Mutating an antibody Fv against YqfT

The target is the uncharacterized protein YqfT from Bacillus subtilis.

Target sequence: MILFQRIILQRLNQATADDLLKYSKQYGISLTRSQAVEVANLLYGKNVNIFNESERMRLLKQVETITSKETAQTVNELFKQFTS

Starting Fv, numbered sequentially along each chain: VH: QVQLVESGGGVVRPGRSLRLSCAASGFTFSDSIMNWVRQAPGKGLEWVAYIETDGDSKYYRDSVKGRFTISRDDSKNTLYLQMNSLRTEDTAVYYCARSKYYFDSDGDLKYEEPVWGLGTTVTVSS VL: DIVMTQSPLSLSVTPGEPASISCRSSQSLEKLLIPVILDWYLQKPGHSPQLLIYLVSNRASGVPDRFSGSGSGTEYTLKISRVEAEDVGVYYCMQFTEGSITFGQGTKLEIK

Structure prediction before any mutation:
């Protein structure tokens, strides 16, 4: 799905802390502003490709370190909506 | 300037095949998502299939899966719909349509007015 | 496939009066990181469909500001603030999600 993959990657590449706080509330994920800033720094302008397994798993490990194992697992389940 | 011209419609009996063609001009065909949409006489619009720019990502309404094949030839700026095992419920005007979504040379998602052809009529009757 | 259900299926409106058409999806059109692609088309008698509204609420080029769209989740609405004679035709909502495009059944708008 080329169109929707590129839409998703563009949105991730532009993600800000405020965007991440909005998404976290929408999906019931507990995320502090400090954590949101750290996660946004992993994404904004970094061109992370979550459709590449290596890049996705690296991102999820970094998210786990910043937040928690539970949060990283929830994010992984959300990504499975697109990567399967 | 931008133009889509369908051809290949006709009258056929149930179980037969037809191949529709759509000639595109006035835009970069290879950058566009292309669709077939149909409308039975006196009925509403019904999406049939779309194909992405890679020529391999193809999607169909459930009622035509396994019978219809969408394809594209970017060297000829032409979209195709191969229709096999035609049924009376396939009777419609078939429109070729360019999606309003595209990616520019910088990779940014852009919108433009969708383009529709005038349609080609397929009649399936015994 | 996602089913799109329009209501009403027909409207008869006195010129100058408002009209409202709703479209309900069989499941939420909202997905993480993807904008809701819900569009409205008008098909005038004897013509190909023309785009009125894209991405829920954006008017297409040349569409009068008396047309507006709104909605979220499973519920979407097209409003015409003051119906004019040129608005006659069949209105369709259309959703576009990954691998799926579906139209509503259409709403025929007529002038009283």
């Amino acid at each position: 799905m080329i169109l929707f993959q590129r839409i998703i990657l563009q949105r991730l590449n532009q993600a800000t802390a405020d965007d991440l706080l909005k998404y976290s509330k929408q999906y019931g994920i507990s995320l502090t502003r400090s954590q949101a800033v750290e996660v946004a720094n992993l994404l904004y302008g970094k061109n992370v490709n979550i459709f590449n397994e290596s890049e996705r798993m690296r991102l999820l490990k970094q998210v786990e370190t910043i937040t928690s194992k539970e949060t990283a697992q929830t994010v992984n389940e959300l990504f499975k909506q697109f990567t399967s | 300037q931008v133009q889509l011209v369908e051809s290949g419609g006709g009258v056929v009996r149930p179980g037969r095949s037809l191949r529709l063609s759509c000639a595109a001009s006035g835009f970069t065909f290879s950058d566009s998502i292309m669709n077939w949409v149909r409308q039975a006489p006196g009925k509403g619009l019904e999406w049939v299939a779309y194909i992405e720019t890679d020529g391999d990502s193809k999607y169909y309404r459930d009622s035509v899966k396994g019978r219809f094949t969408i394809s594209r030839d970017d060297s000829k700026n032409t979209l195709y719909l191969q229709m096999n095992s035609l049924r009376t419920e396939d009777t419609a005007v078939y429109y070729c349509a360019r999606s309003k979504y595209y990616f520019d040379s910088d990779g940014d998602l852009k919108y433009e007015e969708p383009v529709w052809g005038l349609g080609t009529t397929v009649t399936v009757s015994s | 496939d996602i089913v799109m259900t329009q209501s009403p299926l027909s409207l008869s409106v006195t010129p100058g009066e408002p009209a409202s058409i709703s479209c309900r999806s069989s499941q939420s059109l909202e997905k993480l990181l993807i904008p809701v692609i819900l569009d409205w088309y008008l098909q005038k008698p004897g013509h190909s469909p023309q785009l009125l509204i894209y991405l829920v609420s954006n008017r297409a080029s040349g569409v009068p500001d008396r047309f507006s769209g709104s909605g979220s989740g499973t519920e979407y609405t097209l409003k015409i603030s003051r119906v004019e004679a040129e608005d006659v035709g069949v209105y369709y909502c259309m959703q576009f999600t990954e691998g799926s495009i579906t139209f509503g059944q259409g709403t025929k708008l007529e002038i009283k």

All complexes here are modeled, and the binding outcomes drawn from them are predictions, not measurements.

1. L:I34N/L:F96M (H: and L: mark the binder's heavy and light chains; unprefixed residues are the target's). L:Ile34 rests against Phe4, Ile8 and Phe82, and L:Phe96 against Leu3 and Phe4. After these mutations, the binder is predicted to lose affinity relative to the incumbent, the best design so far. Methionine keeps its predecessor's partners, but asparagine holds only Phe4, suggesting that a small polar residue suits this hydrophobic patch poorly.

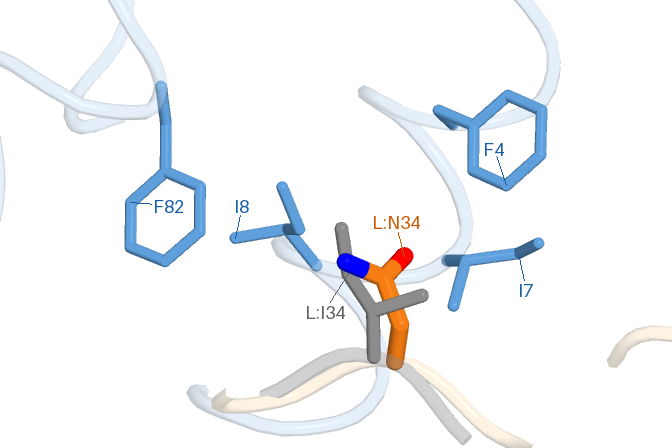
L:I34N beside Phe4, Ile8 and Phe82, with the old side chain gray, the new one orange and target residues blue. Dashes in these pictures mark polar contacts in a single prediction; the text counts only contacts that most of the models share.

2. L:L32E/L:E98K. L:Leu32 lies among Tyr23, Tyr27, Leu78 and Phe82, its backbone hydrogen-bonded to Tyr27; L:Glu98 touches Met1 and Phe4. Predicted call: far worse. The complex cannot be modeled with confidence. Burying a charge among hydrophobic side chains is a plausible cause, though the charge reversal at L:98 may contribute.

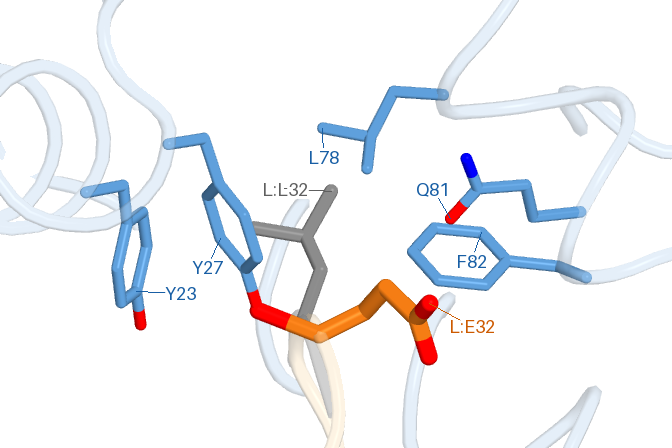
L:L32E beside Tyr23, Tyr27, Leu78 and Phe82.

3. H:Y59V/H:G107I. H:Tyr59 in CDR-H2 touches Met1, and the backbone of H:Gly107 in CDR-H3 hydrogen-bonds to Arg6. The computed effect on binding is neutral, so the incumbent stays. Valine still reaches Met1, while isoleucine exchanges the Arg6 bond for contact with Gln14, perhaps an even trade.

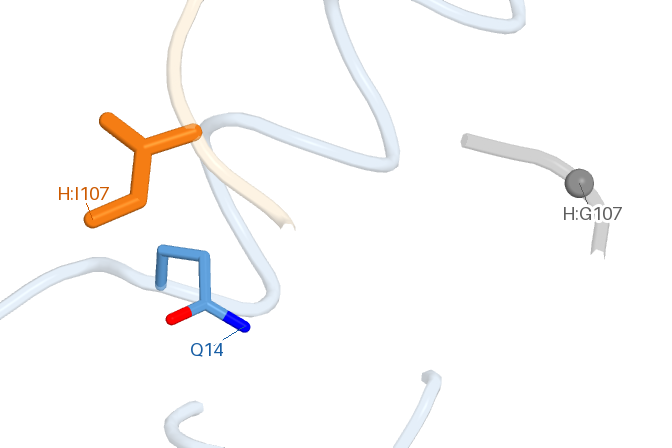
H:G107I near Gln14, with the old binder overlaid on the new pose.

4. H:Y59L/L:F96L. The tyrosine meets Met1, and the CDR-L3 phenylalanine covers Leu3 and Phe4. The predicted binding call is no change, and neither mutation is kept. H:Leu59 lets go of Met1, which H:Tyr50 picks up, and L:Leu96 retains Leu3 and Phe4. Neither original ring appears essential.

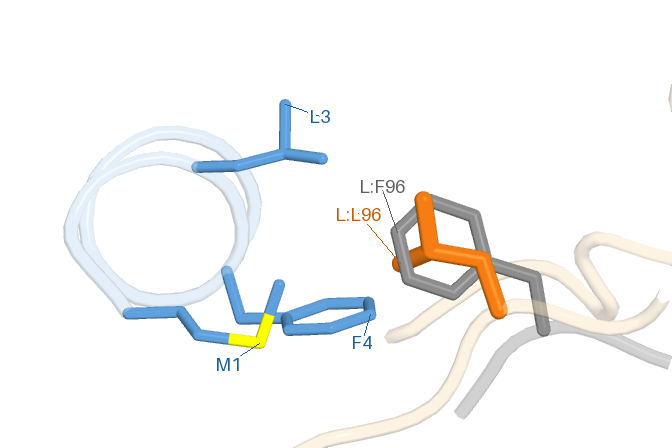
L:F96L beside Met1, Leu3 and Phe4.

5. L:L33F/L:I34N. In CDR-L1, L:Leu33 contacts Ile8, Arg11, Leu12 and Tyr23, while L:Ile34 contacts Phe4, Ile8 and Phe82. Against YqfT, the pair is modeled as strongly unfavorable. No reliable pose emerges. Enlarging one hydrophobic anchor while making its neighbor polar may unseat the loop.

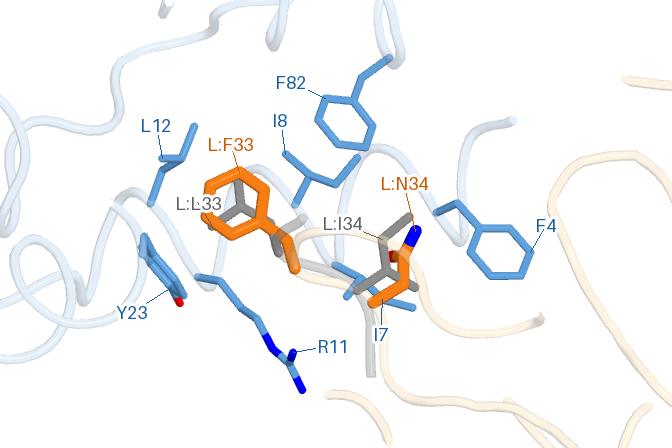
L:L33F/L:I34N among Phe4, Ile8, Leu12, Tyr23 and Phe82.

6. H:F103W/L:T97F. H:Phe103 leans on Leu3 and Arg6, and L:Thr97 grazes Phe4. With both enlarged, the binder is expected to show lower affinity than the incumbent. The new rings find no new partners, and L:Glu98 loses Phe4. Crowding is possible, but the contacts explain little.

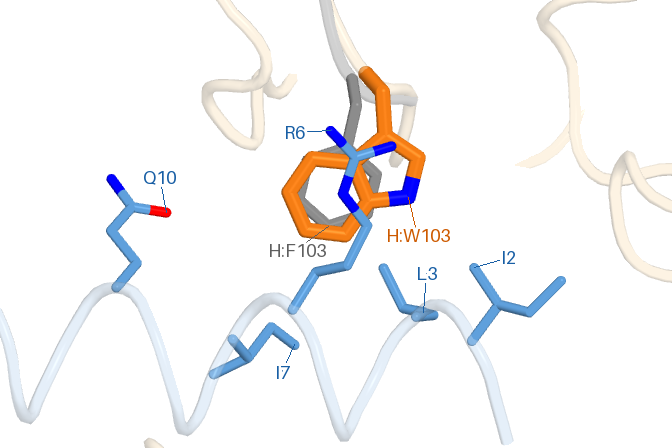
H:F103W beside Leu3, Arg6 and Ile7.

7. L:L33F/L:E98P. The leucine sits against Ile8, Arg11, Leu12 and Tyr23, the glutamate against Met1 and Phe4. Computed call: no difference, and the starting design remains the incumbent. Phenylalanine keeps all but Arg11, and proline preserves Met1 and Phe4, so the charge at L:98 seems dispensable.

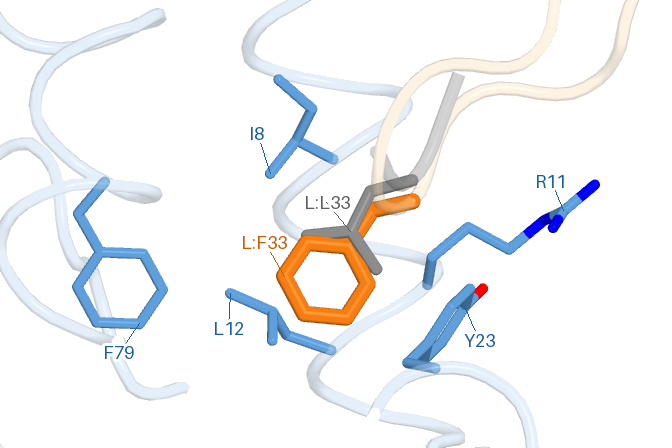
L:L33F beside Ile8, Arg11, Leu12 and Tyr23.

8. L:T97I/L:G99A. L:Thr97 only brushes Phe4, as L:Gly99 does Met1. The predicted effect is unfavorable for binding. Alanine settles against Met1, but isoleucine adds nothing, L:Glu98 loses Phe4 and H:Phe103 loses Leu3. Together with variant 6, this hints that bulk at L:97 disturbs its neighbor.

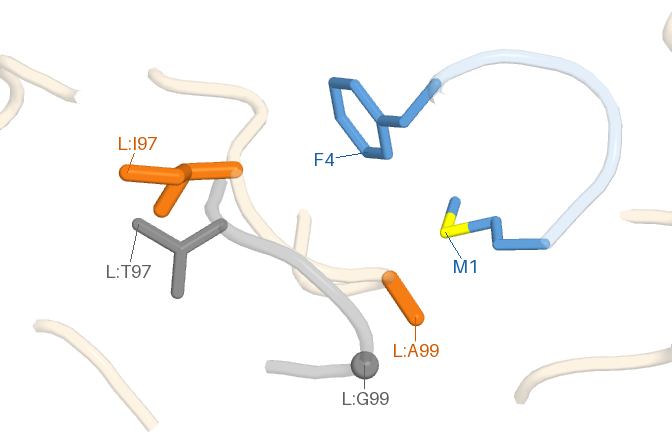
L:T97I/L:G99A beside Met1 and Phe4.

9. L:K31N/L:E98P. L:Lys31 makes glancing contact with Tyr27, and L:Glu98 lies on Met1 and Phe4. The modeled binding call is a gain, making this variant the incumbent. The L:Asn31 backbone bonds to Arg11, proline contacts Phe4 and Phe82, and L:Glu30 gains a salt bridge to Lys22 and a backbone bond to Gln26. CDR-L1 appears to reseat, possibly helped by removing a positive charge near Arg11 and Lys22, though neither mutation is tested alone.

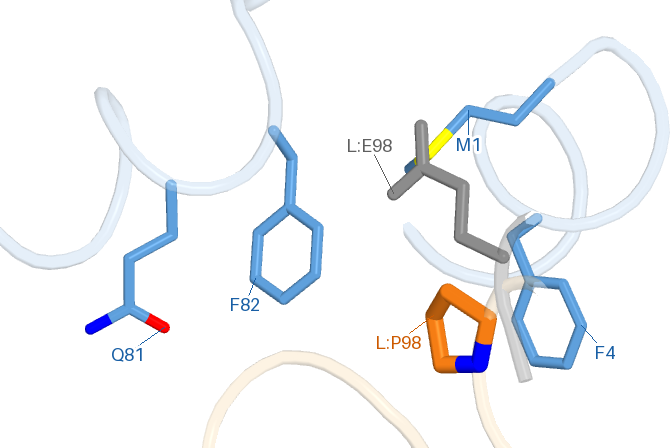
L:E98P beside Met1, Phe4 and Phe82.

10. H:K110Q/L:L33F. H:Lys110 has no lasting target contact, while L:Leu33 now occupies a pocket of Ile8, Leu12, Leu78, Phe79 and Phe82. Against the target, the pair is predicted to be favorable, and both mutations carry forward. Glutamine stays off the interface, and phenylalanine meets the same pocket residues. The ring may fill this site better than its surroundings in variant 7, although an indirect effect of losing the lysine is also possible.

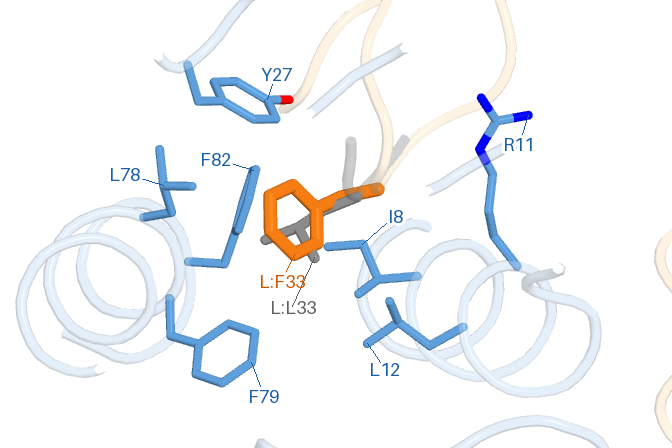
L:L33F among Ile8, Leu12, Leu78, Phe79 and Phe82.

11. H:F103Y/L:E30D. H:Phe103 touches Leu3 and Arg6; L:Glu30 pairs with Lys22 and bonds through its backbone to Gln26. After these mutations, predicted affinity falls far below the incumbent's. Tyrosine keeps only Arg6, aspartate disengages, and L:Asn31 loses its Arg11 bond. The shorter acid may fall short in this pose, and the added hydroxyl may shift CDR-H3.

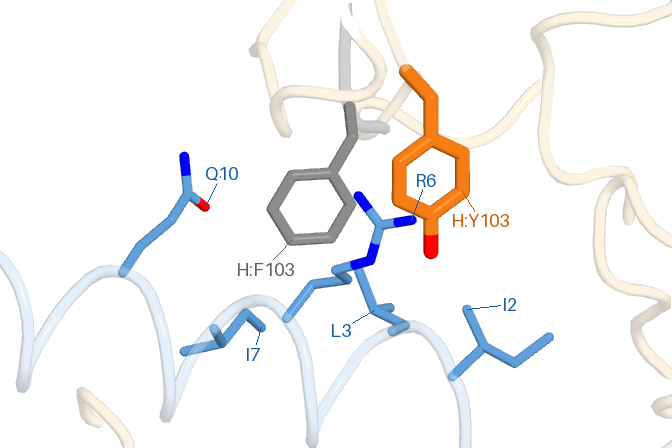
H:F103Y beside Leu3, Arg6 and Gln10.

12. H:F103L/H:Y111L. In CDR-H3, the phenylalanine rests on Leu3 and Arg6, while the tyrosine has no stable target partner. Modeled call: better, giving a new incumbent. H:Leu103 contacts Arg6 and Gln10, and H:Leu111 remains unengaged. A compact aliphatic residue may fit this helix face better than a ring, but the two mutations cannot be separated.

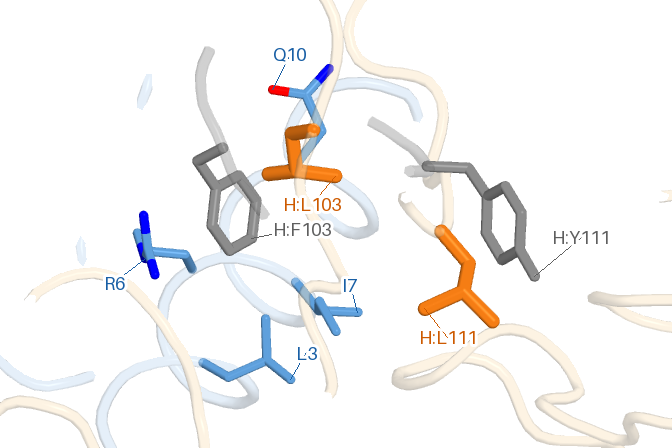
H:F103L/H:Y111L with Leu3, Arg6, Ile7 and Gln10.

13. H:Y59I/L:N31Y. H:Tyr59 now just skims Met1, and the L:Asn31 backbone bonds to Arg11. The expected effect on binding is strongly unfavorable. Isoleucine contacts Met1, but L:Tyr31 merely grazes Tyr27. The Arg11 bonds from L:31 and L:Leu32 disappear along with the Lys22 salt bridge. Since H:59 tolerates other aliphatic residues, a distorted CDR-L1 is the likelier cause.

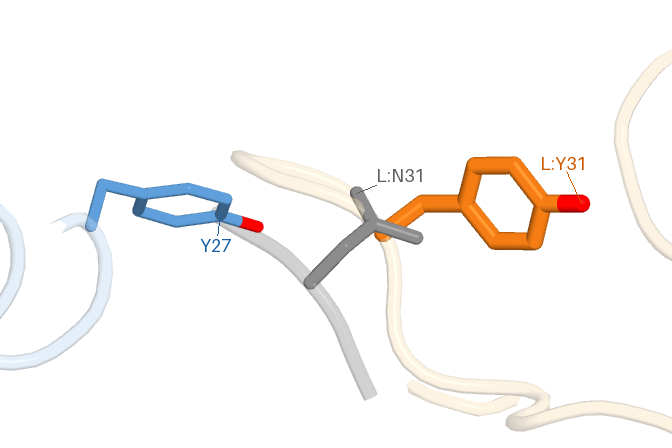
L:N31Y near Tyr27, with the old binder overlaid on the new pose.

14. H:G107L/L:P35D. The glycine lightly touches Gln10, and the proline lies against Ile7 and Arg11. The computed binding call is a large loss. Leucine reaches Arg11 and Gln14, and aspartate forms a salt bridge with Arg11, yet L:Glu30 loses Lys22 and L:Asn31 loses Arg11. Proline's rigid backbone may support a loop shape worth more than the new ion pair.

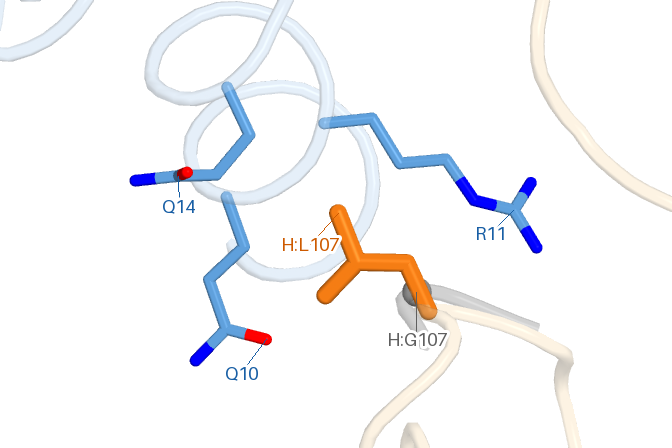
H:G107L near Gln10, Arg11 and Gln14, with the old binder overlaid on the new pose.

15. L:I34Y/L:P98F. L:Ile34 contacts Phe4, Ile8 and Phe82, and L:Pro98 now touches only Phe4. Against YqfT, the pair is predicted to be slightly favorable, and the variant becomes the incumbent. Both new rings meet Phe4 and Phe82, and the L:Tyr34 backbone bonds to Arg11. Aromatic packing probably helps, partly offset as H:Glu52 loses its Met1 contact and its bond to Ile2.

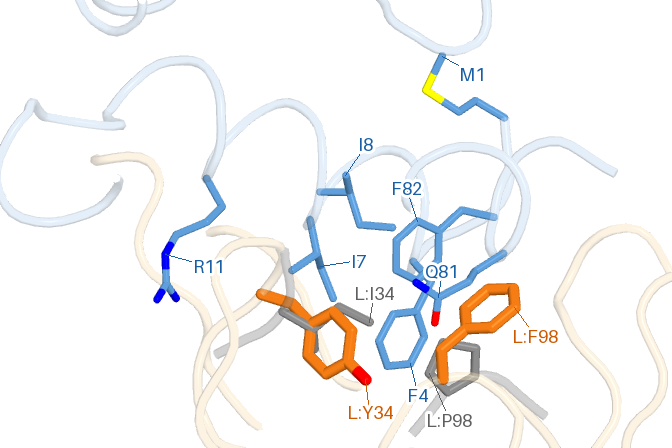
L:I34Y/L:P98F among Phe4, Ile8, Arg11 and Phe82.

16. L:E30L/L:P35Q. L:Glu30 holds Lys22 and Gln26, while L:Pro35 now only brushes Ile7 and Arg11. After this change, the binder is expected to show much lower affinity than the incumbent. Leucine skims Gln26 and Tyr27, and glutamine scarcely reaches Arg11. Losing the salt bridge and the proline's constraint plausibly loosens the loop.

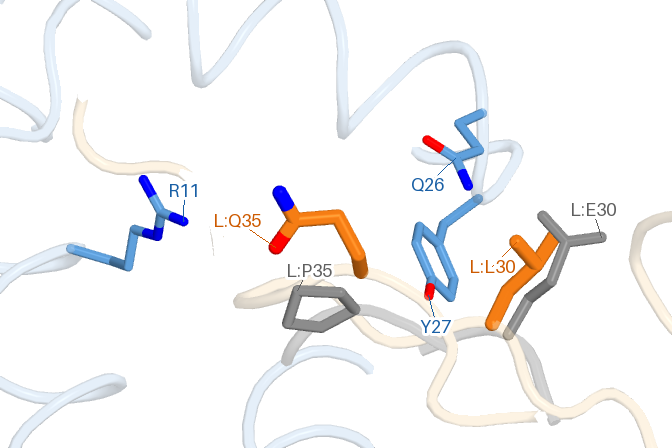
L:E30L/L:P35Q near Arg11, Gln26 and Tyr27, with the old binder overlaid on the new pose.

17. L:Y34L/L:P35E. L:Tyr34 lies on Phe4 and Phe82 with a backbone bond to Arg11; L:Pro35 grazes Ile7 and Arg11. Predicted call: far worse. Leucine contacts Phe4, Ile7 and Ile8 but gives up Phe82 and the backbone bond. Glutamate pairs with Arg11 as the Lys22 bridge breaks, echoing variant 14 and suggesting that an acid here pulls the loop out of place.

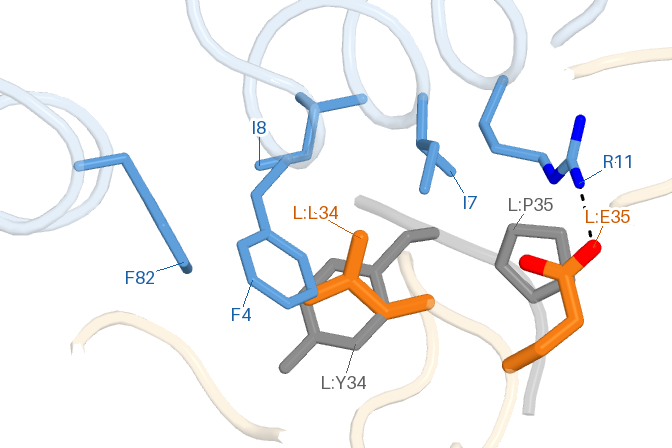
L:Y34L/L:P35E among Phe4, Ile7, Arg11 and Phe82.

18. L:E30D/L:Y34T. The glutamate engages Lys22 and Gln26, the tyrosine Phe4, Phe82 and Arg11. The modeled effect is unfavorable for binding. Aspartate keeps the glutamate's partners and adds Arg11 and Tyr23, so its shorter reach is not always limiting. Threonine, however, loses Phe82, and L:Leu32 leaves Tyr27. The lost aromatic contacts may outweigh the polar gains.

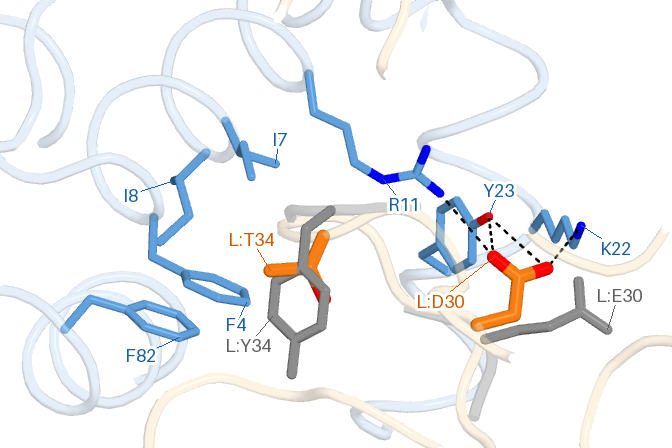
L:E30D/L:Y34T among Phe4, Arg11, Lys22, Tyr23 and Phe82.

19. L:N31K/L:F98P. L:Asn31 bonds through its backbone to Arg11, and L:Phe98 spans Phe4 and Phe82. The predicted binding call is a large loss. Lysine finds no stable partner, proline keeps only Phe4, and L:Glu30 releases Lys22 and Gln26. Because earlier incumbents hold those polar contacts with proline at L:98, the lysine is the stronger suspect.

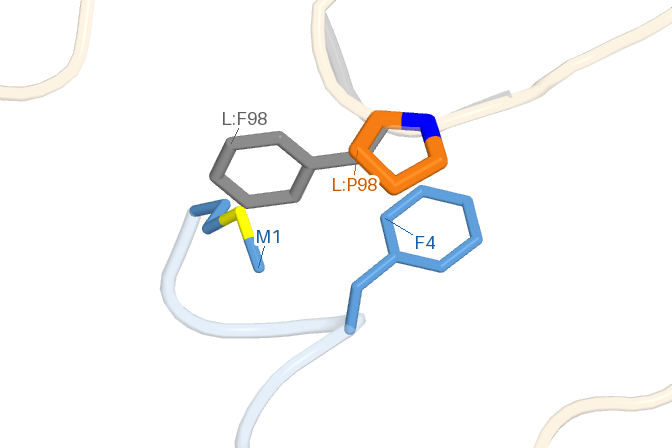
L:F98P near Met1 and Phe4, with the old binder overlaid on the new pose.

The best design overall is variant 15, which has a confidently modeled interface and is predicted to bind far better than the start. It carries H:F103L/H:K110Q/H:Y111L and L:K31N/L:L33F/L:I34Y/L:E98F.

Final sequence: VH: QVQLVESGGGVVRPGRSLRLSCAASGFTFSDSIMNWVRQAPGKGLEWVAYIETDGDSKYYRDSVKGRFTISRDDSKNTLYLQMNSLRTEDTAVYYCARSKYYLDSDGDLQLEEPVWGLGTTVTVSS VL: DIVMTQSPLSLSVTPGEPASISCRSSQSLENLFYPVILDWYLQKPGHSPQLLIYLVSNRASGVPDRFSGSGSGTEYTLKISRVEAEDVGVYYCMQFTFGSITFGQGTKLEIK

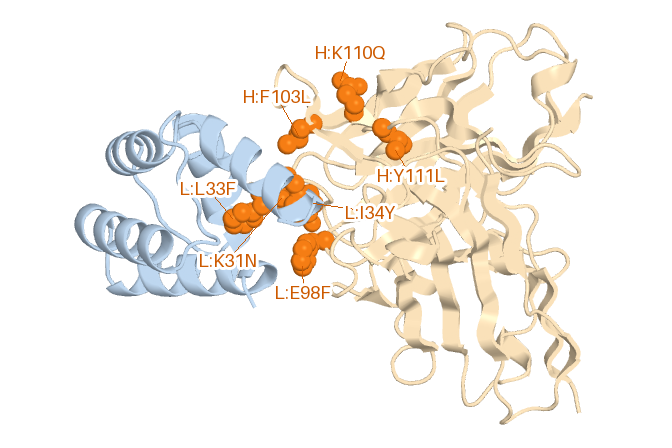
The whole final complex, with the target pale blue, the binder pale orange and side chains that differ from the start as orange spheres.

The predictions favor an interface carried by CDR-L1, though paired mutations leave each individual preference an inference. Its core is hydrophobic: leucine at L:32 against Leu20, Tyr23 and Tyr27, and phenylalanine at L:33 among Ile8, Leu12, Leu78, Phe79 and Phe82. Aromatic residues at L:34 and L:98 cover Phe4 and Phe82 for a slight joint advantage, with a hydrophobic L:96 alongside. Around this core, the models favor glutamate at L:30 facing Lys22, asparagine at L:31, proline at L:35 and backbone hydrogen bonds to Arg11. The heavy chain adds leucines at H:103 and H:109 on Ile7, while H:Glu52 and H:Asp54 meet the target's N-terminal end.

The predictions disfavor variants with a charge at L:32, small polar residues at L:34, lysine or tyrosine at L:31, a replacement for L:Pro35, or extra bulk at L:97 or H:103. New salt bridges to Arg11 bring no predicted gain in variants where CDR-L1 gives up its existing contacts.